# Fitting a nanobody to a Tetrasphaera 4-phosphopantetheinyl transferase

A helical tryptophan marked this site on the Tetrasphaera 4-phosphopantetheinyl transferase, offering a broad aromatic face among many acidic side chains. The binder was a 114-residue nanobody, numbered here sequentially along its chain. All structures and binding outcomes were computed from models of the complex, and none was measured.

Target sequence: MRIVVLGATPQGSGVALVRDALASPVARVTRLCPRCGSSRHGPVIATGVTPRHWVSVSHSPQATVVVLDTAGPVGVDIEPLDRADAAVLGQWTATEAALKATGRGLADDPDSVRLLEGDWAGDCLLEVPGPATPYRVRVTRVDVAGHAARVAQLIPALGAGRHTPRSG

Starting nanobody: QVQLVESGGGLVQAEGSLRLSCLVSGDDVGSFHAGWYRQAPGKQREFVARITSSGNTRYADSVRGRFTISKDNSKKTLYLQMGSLQPEDTAVYYCRLFGSTIYWGQGTQVTVSS

The predicted pose of the binder on its target:
């Protein structure tokens, strides 16, 4: 897993930032809406690079984080630590990062995400509802000055994936 | 204590538009994370949209492209602009504030006639 921390970046810069971080002339970086197939919106994806890279980007007014990994789907979320409770931001960023790592999940409600191991303030293992089987997601705290920041990595379910289609 | 008051609901014809508001009042309500949920009769409450303190948004698939969540931190108000309304959007709409204590509004009725 590679984590790139930047200052403020322009809105919509995610494609350019991922392209720069990959530093590959053969990589194709675009947005792809999983609903309509448009490249004008949706999550940033990277193709045409070997090994395959999964990517995620999160912005705040003061910082941007780009995450790249070759082991599987990832998500990242950051929020400024201004007036909000740090524990609330810990749960919020962990939940959002996990939902991003599962892709276009059917459940976007933070309350549907269940803590399996660890705690919301640090590293944890989360369960995210899926249409067929739940997702297991490892969440790690990331140091970003003045922010709550979390990265998430999707973990293959033990034994659950043998006959259960992945719908996530 | 924090209080949430929804307004802007009503009866509208299909393809019409409404703007819902949620006034957030109470102690130390600065930047906030908030969302909209809805409940049709006999159904479970379902997620509609949410917005982070930094302005990042997430939408349910059923409303993406038709609804827009926004907030005004200075007015302590959450908004839901609803366009291209369909009879299936008929529900009580609730605002929610995310925090160490979970706060819900009382709801506002939206009825879409065909």
């Amino acid at each position: 897993m590679r984590i790139v921390v930047l200052g403020a970046t322009p809105q919509g810069s995610g494609v350019a930032l991922v392209r720069d971080a990959l530093a590959s002339p053969v990589a194709r970086v675009t947005r792809l809406c999983p609903r309509c197939g448009s490249s004008r919106h949706g999550p940033v994806i990277a193709t045409g690079v070997t090994p395959r890279h999964w990517v995620s980007v999160s912005h705040s007014p003061q910082a941007t984080v780009v995450v790249l990994d070759t082991a599987g789907p990832v998500g990242v979320d950051i929020e400024p630590l201004d007036r909000a409770d740090a524990a609330v931001l810990g749960q919020w960023t962990a939940t959002e990062a996990a939902l991003k790592a599962t892709g276009r999940g059917l459940a976007d409600d933070p309350d549907s995400v269940r803590l399996l191991e660890g705690d919301w303030a640090g590293d944890c293992l989360l369960e995210v509802p899926g249409p067929a089987t739940p997702y297991r997601v490892r969440v790690t705290r990331v140091d970003v000055a003045g922010h709550a920041a979390r990265v998430a990595q999707l973990i293959p379910a033990l034994g659950a994936g043998r006959h259960t289609p992945r719908s996530g | 204590q924090v209080q949430l008051v929804e307004s802007g609901g009503g009866l509208v014809q299909a393809e019409g538009s409404l703007r819902l508001s949620c006034l957030v009042s109470g102690d130390d309500v600065g930047s906030f994370h908030a969302g909209w949920y809805r409940q049709a009769p006999g159904k479970q409450r379902e997620f509609v949209a949410r917005i982070t303190s930094s302005g990042n948004t997430r939408y349910a698939d059923s409303v993406r492209g038709r609804f827009t969540i926004s907030k005004d931190n200075s007015k302590k108000t959450l908004y839901l602009q609803m366009g291209s309304l369909q009879p299936e959007d008929t529900a009580v709409y609730y605002c929610r504030l995310f925090g160490s204590t979970i706060y819900w509004g009382q709801g506002t009725q939206v009825t879409v006639s065909s």

In the starting model, binder residues H33, R50, T52 and F98 surrounded that tryptophan, the target's W92. CDR2 hydrogen-bonded to target E79, while binder arginines formed salt bridges with target E96, D108 and D111. Each trial mutated the template, meaning the best design up to that point, and was compared with it.

## Trial 1: H33P

H33, in the binder's CDR1, lay against target E79, L89 and W92. Replacing it with proline gave a large predicted gain, and the variant became the template.

P33 kept those neighbours. Binder F32 now met target A84, the S53 backbone bonded to target E79, and framework D61 paired with target R35, although T52 loosened from E79 and W92. Proline's compact, nonpolar ring probably suited the leucine and tryptophan, and its restricted backbone may have steadied the loop.

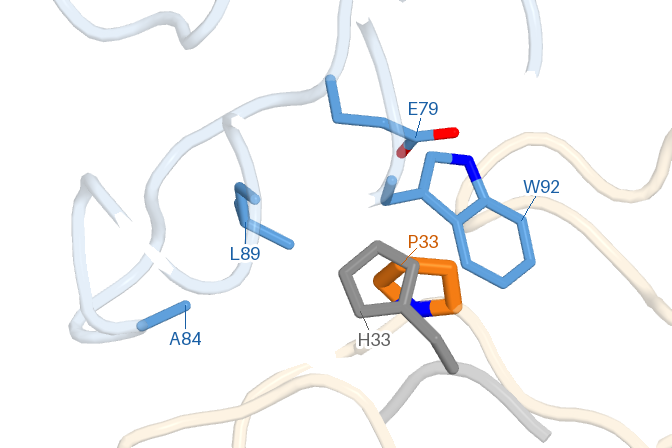
H33P beside target E79, A84, L89 and W92, with the old side chain gray, the new one orange and target residues blue. These views use one predicted model apiece and draw its polar contacts as dashes; a bond that most other predictions lack is treated as absent in the text.

## Trial 2: R50K and R58L

Both CDR2 arginines formed salt bridges with target E96. R50 also rested against target W92 and P110, and R58 against target L99. With lysine and leucine in their places, the variant was a far poorer predicted binder.

The model could not place it reliably. Lysine kept the charge without arginine's flat, multiply bonding tip, and leucine offered no charge. Weaker pairing with E96 was a plausible cause, though the two mutations could not be separated.

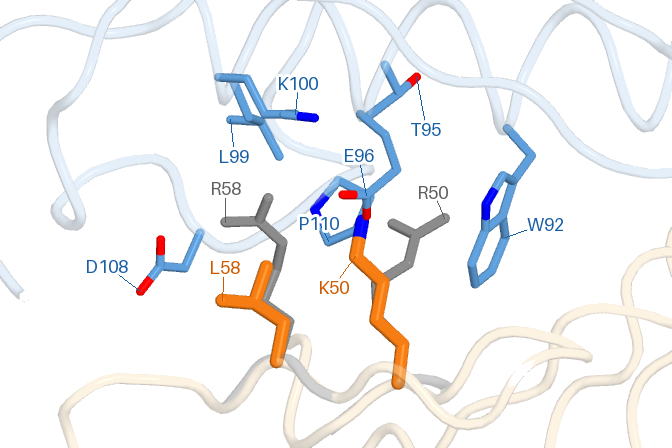
R50K and R58L, laid onto the template's pose, near target W92, E96, L99 and P110.

## Trial 3: P33H and S100T

This trial restored histidine at the position facing target E79, L89 and W92, and changed CDR3's S100, which brushed target R83, A84, D85 and V88. A large predicted loss followed.

No dependable binding mode emerged. The first trial had already favored proline over histidine, so the reversion probably accounted for much of this.

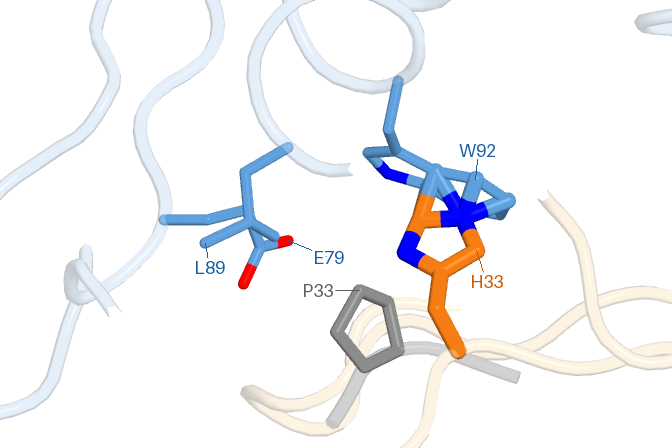
P33H beside target E79, L89 and W92.

## Trial 4: P33E

Glutamate alone replaced the proline lying against target E79, L89 and W92. The predicted loss was large.

The binder's position became uncertain. A carboxylate here would face another acid and two hydrophobic side chains, so repulsion and the cost of burying charge were likely contributors.

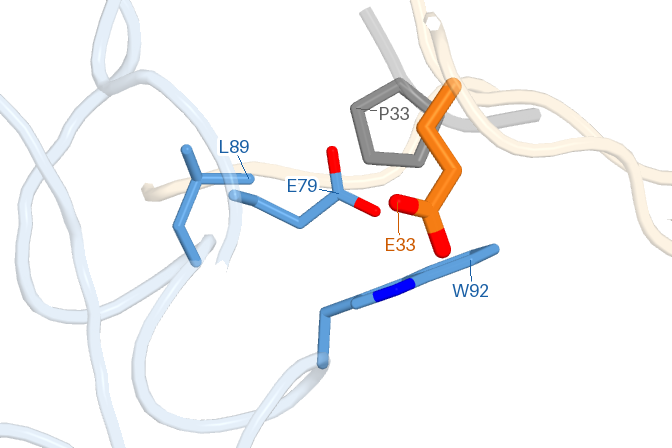
P33E, laid onto the template's pose, beside target E79, L89 and W92.

## Trial 5: G99L

G99 in CDR3 made a backbone-to-backbone hydrogen bond with target D85. Leucine there produced a much poorer predicted binder.

L99 of the binder only grazed target A84, D85 and V88. The backbone bond disappeared and binder I102 left V88, although Y37 gained a bond to target D111 and T52 met W92. A bulky side chain probably kept the loop from lying close to the target.

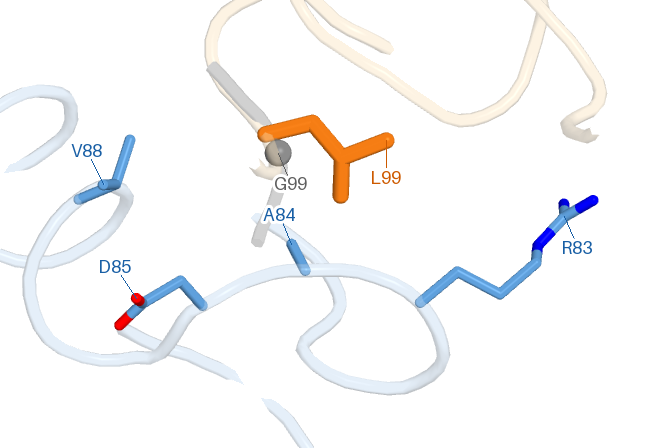
G99L near target R83, A84, D85 and V88.

## Trial 6: P33F and G99W

Aromatic residues replaced both the proline against target E79, L89 and W92 and the glycine bonded to target D85. Together they brought a large predicted loss.

The complex had no trustworthy arrangement. Crowding at either of these close approaches was a reasonable explanation.

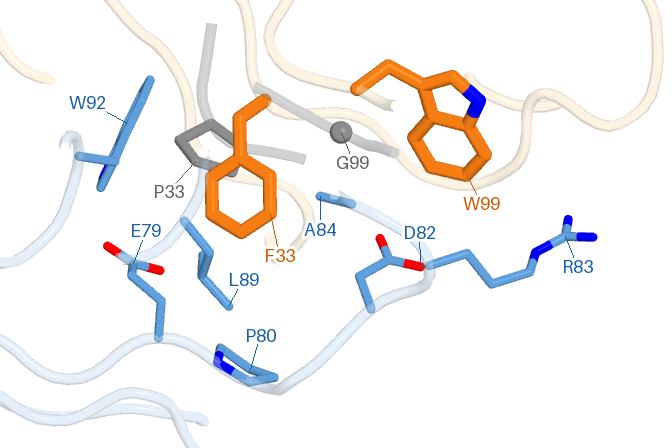
P33F and G99W near target E79, R83, A84, L89 and W92.

## Trial 7: G30S and S100T

Binder G30 in CDR1 lightly touched target D82, while S100 skimmed target R83 through D85 and V88. The double mutant was a poorer predicted binder.

S30 made no lasting contact, and T100 only brushed V88. Binder P33 left E79, F98 left V88, and G99 lost its bond to D85. New hydrogen bonds from binder Y37, R50 and T52 apparently did not compensate, suggesting that even small additions at the rim could disturb the fit.

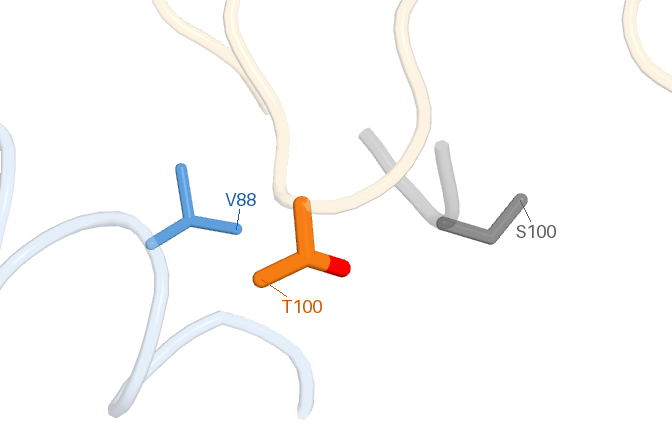
S100T beside target V88, with the template laid onto the new pose.

## Trial 8: P33Y, R50F and T101M

Binder P33 and R50 both contacted target W92, with R50 also pairing with E96, whereas T101 in CDR3 just reached target V88. Mutating all three caused a large predicted loss.

No reliable placement was found. Extra rings around W92 may have crowded it, and phenylalanine could not replace the salt bridge, but no mutation was isolated.

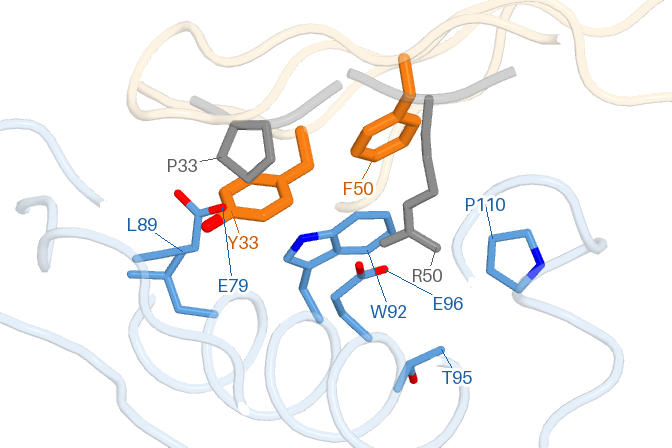
P33Y and R50F near target E79, L89, W92 and E96.

## Trial 9: P33A

The proline against target E79, L89 and W92 was trimmed to alanine. This variant was a far poorer predicted binder.

Its docking was unresolved. Because alanine is also small and nonpolar, those properties alone seemed insufficient. Proline's ring shape, its backbone constraint or both probably mattered.

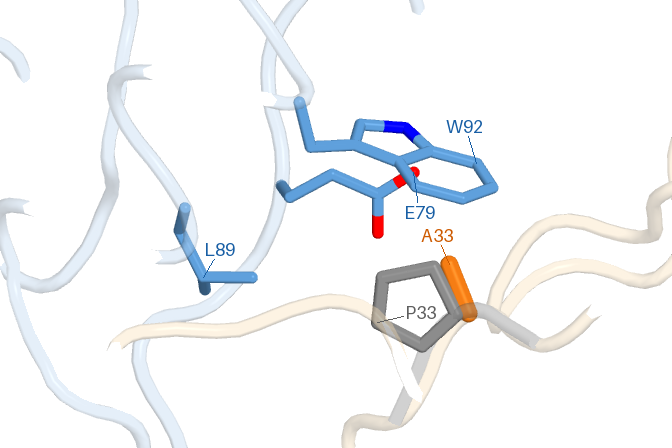
P33A, laid onto the template's pose, beside target E79, L89 and W92.

## Trial 10: D28I and F98L

D28 in CDR1 had a marginal contact with target R83, and F98 in CDR3 sat against target V88 and W92. Their replacement led to a large predicted loss.

The model settled on no credible complex. Leucine may have covered the tryptophan less well than phenylalanine, though removing an acid near R83 could also have contributed.

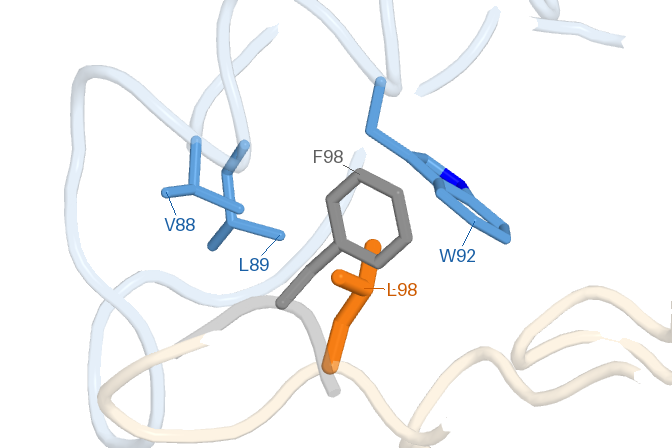
F98L beside target V88, L89 and W92.

## Trial 11: R50A and I51L

Binder R50 lay along target W92 and P110 and paired with E96, while its neighbour I51 only skirted W92. The result was a predicted loss.

The nanobody shifted, with A50 hardly reaching W92 and L51 making no consistent contact. Binder F32 met target V88, but F98 left it and the bond from G99 to D85 broke. Losing arginine's combination of reach and charge was the likelier cause, although I51L came with it.

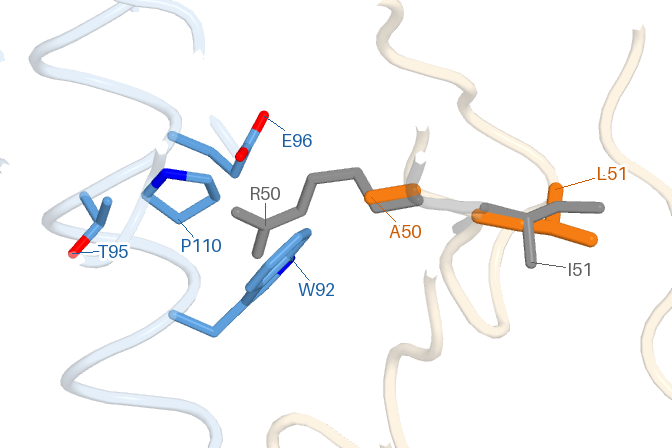
R50A and I51L near target W92, T95, E96 and P110.

## Trial 12: F32T

F32 in the binder's CDR1 covered target R83 and A84. Threonine made the design a poorer predicted binder.

T32 retained only a glancing contact with A84. Binder P33 and the S53 backbone lost their contacts with target E79, despite new hydrogen bonds from Y37, R50 and T52. The short side chain probably could not span the gap that the aromatic ring had filled.

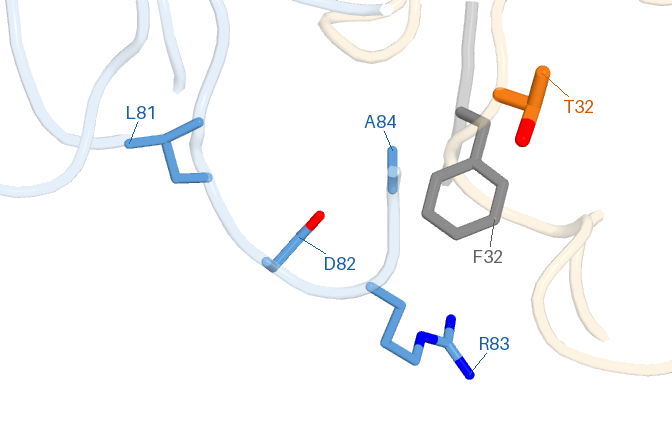
F32T beside target L81, D82, R83 and A84.

## Trial 13: S31G and R58L

Binder S31 made a backbone hydrogen bond with target D82, and R58 engaged target E96 and L99. The pair of mutations gave a large predicted loss.

Neither new residue held a contact, and binder I102 left target V88. R58L had now appeared in two large predicted losses, which pointed toward its salt bridge, but it was never tested alone. Glycine may also have loosened CDR1.

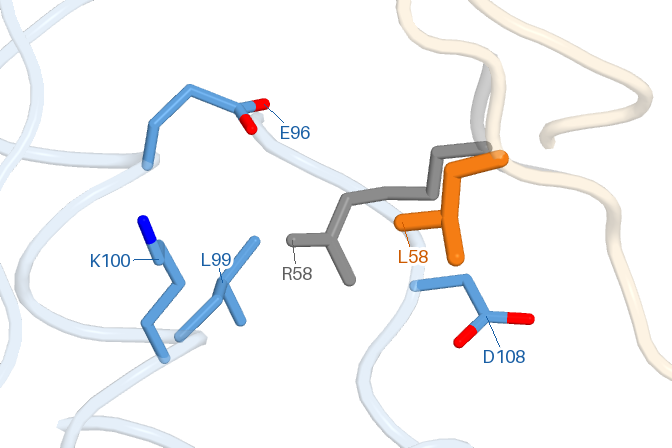
R58L near target E96, L99, K100 and D108.

## Trial 14: I51P, T52I and Y59H

In CDR2, I51 brushed target W92, T52 brushed E79 and W92, and Y59 had no regular partner. This combination came out as a predicted loss.

P51 still grazed W92, I52 met target E96, and the binder's H59 formed a backbone bond with target L106. Meanwhile, binder P33 left E79 and L89, and F32 left A84. The new CDR2 contacts may have come at the expense of CDR1's fit.

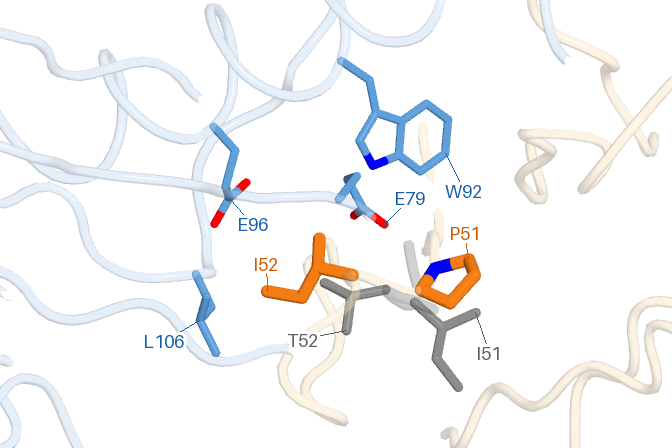
T52I and I51P near target E79, W92, E96 and L106.

## Trial 15: R50I, R58I and S100Y

Isoleucines replaced both arginines paired with target E96, and tyrosine replaced the serine skimming target R83 through D85 and V88. The variant was a much poorer predicted binder.

Its orientation could not be established. Leaving E96 without either partner was a likely penalty, and tyrosine may have added crowding.

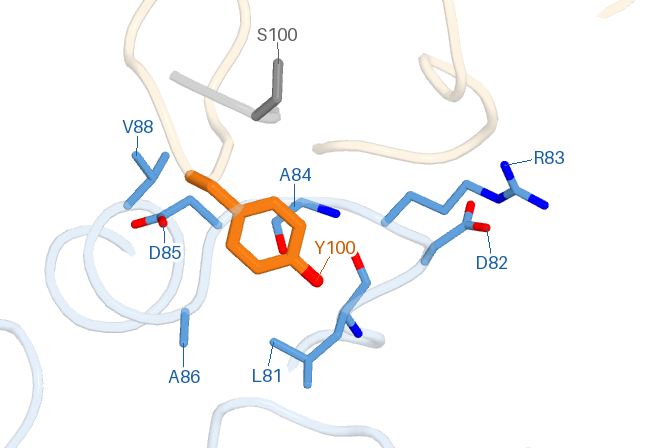
S100Y, laid onto the template's pose, near target R83, A84, D85 and V88.

## Trial 16: S31I, P33M and F98I

Binder S31 bonded to target D82, P33 touched E79, L89 and W92, and F98 touched V88 and W92. Aliphatic replacements at all three produced a large predicted loss.

M33 still met L89 and W92, and I98 kept V88 and W92, but I31 had no stable partner. Backbone bonds from binder S53 to E79 and G99 to D85 also vanished. Preserving hydrophobic contact apparently did not preserve the surrounding loop geometry.

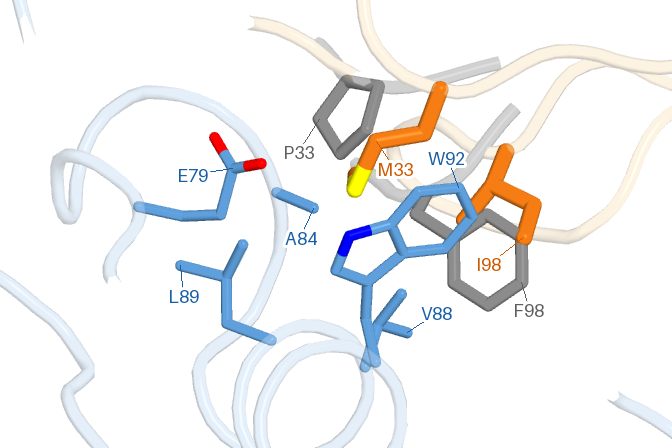
P33M and F98I near target E79, V88, L89 and W92.

## Trial 17: S31Y, T52S and N56K

Binder S31 had its backbone bond to target D82, T52 lay loosely near E79 and W92, and N56 in CDR2 had no persistent contact. The triple mutant was a better predicted binder and became the template.

Y31 rested against D82 and R83 and hydrogen-bonded to R83. S52 bonded to E79 and met W92, and binder S54 also bonded to E79. K56 formed salt bridges with target D77 and E79 and reached the backbone of target H59 and I78. A long cation plausibly suited this acidic strand, but the gain could not be assigned to one mutation.

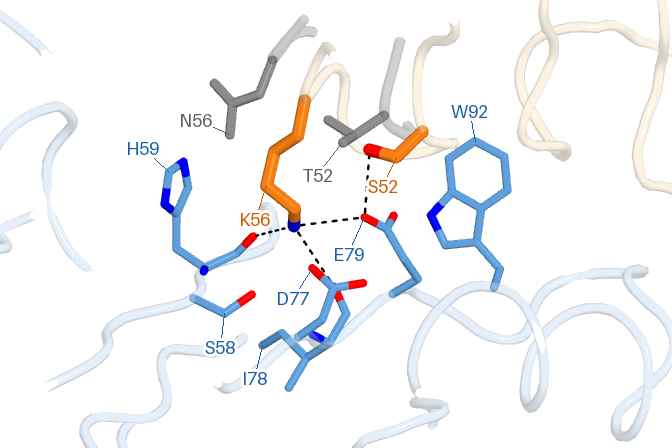
N56K and T52S near target S58, H59, D77, I78, E79 and W92.

## Trial 18: F32Y and G99S

Binder F32 lay against target R83 and A84, and G99 shared a backbone bond with target D85. These mutations yielded a predicted gain and were carried forward.

The nanobody shifted. Y32 now met A84 and V88, Y31 extended to A84, and framework Y37 engaged target D109. S99 only brushed V88, so the D85 bond appeared dispensable, as did a lost salt bridge between binder D27 and target R83. Broader aromatic coverage may have outweighed these losses, though neither mutation was tested separately.

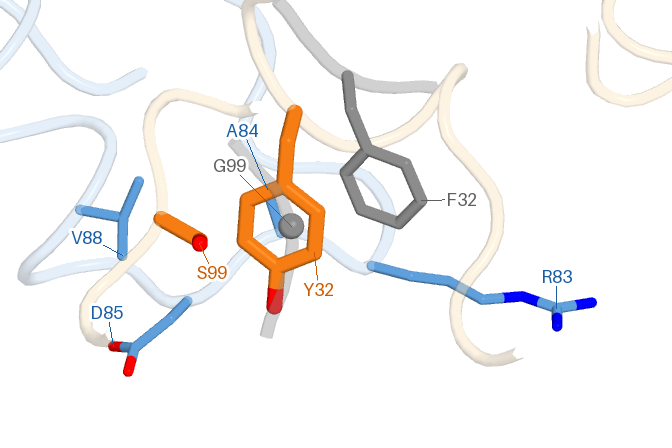
F32Y and G99S near target R83, A84, D85 and V88.

## The resulting design

The best design carried S31Y, F32Y, H33P, T52S, N56K and G99S. It was a far better predicted binder than the starting nanobody, with a confidently modelled interface.

Final sequence: QVQLVESGGGLVQAEGSLRLSCLVSGDDVGYYPAGWYRQAPGKQREFVARISSSGKTRYADSVRGRFTISKDNSKKTLYLQMGSLQPEDTAVYYCRLFSSTIYWGQGTQVTVSS

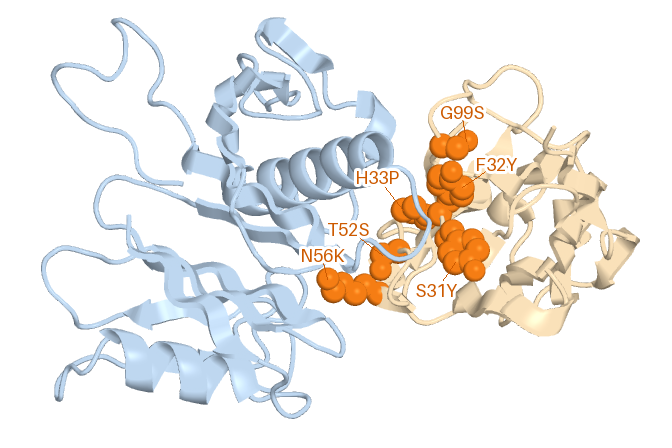
The final complex, with the target pale blue, the binder pale orange and side chains that differ from the start as orange spheres.

## What the predictions favored

The predictions favored enclosing target W92 with binder P33, R50, S52 and F98. Proline at 33 had the clearest support, since histidine, alanine and glutamate each did much worse in single substitutions. Aromatic residues at 31 and 32 suited the target surface from D82 to V88, with direct evidence for a ring at 32.

The acidic surroundings favored long cations and small hydrogen-bond donors. Binder R50 and R58 paired with target E96, K56 with D77 and E79, and serines 52 to 54 bonded to E79. Binder R96 paired with target D111, and framework Y37 and F47 covered target A107 to P110, though these three positions were never mutated.

The changes to avoid were replacing P33, shortening residue 32 and adding bulk at binder position 99. On evidence from combined mutations only, the predictions also favored keeping R50, R58 and F98.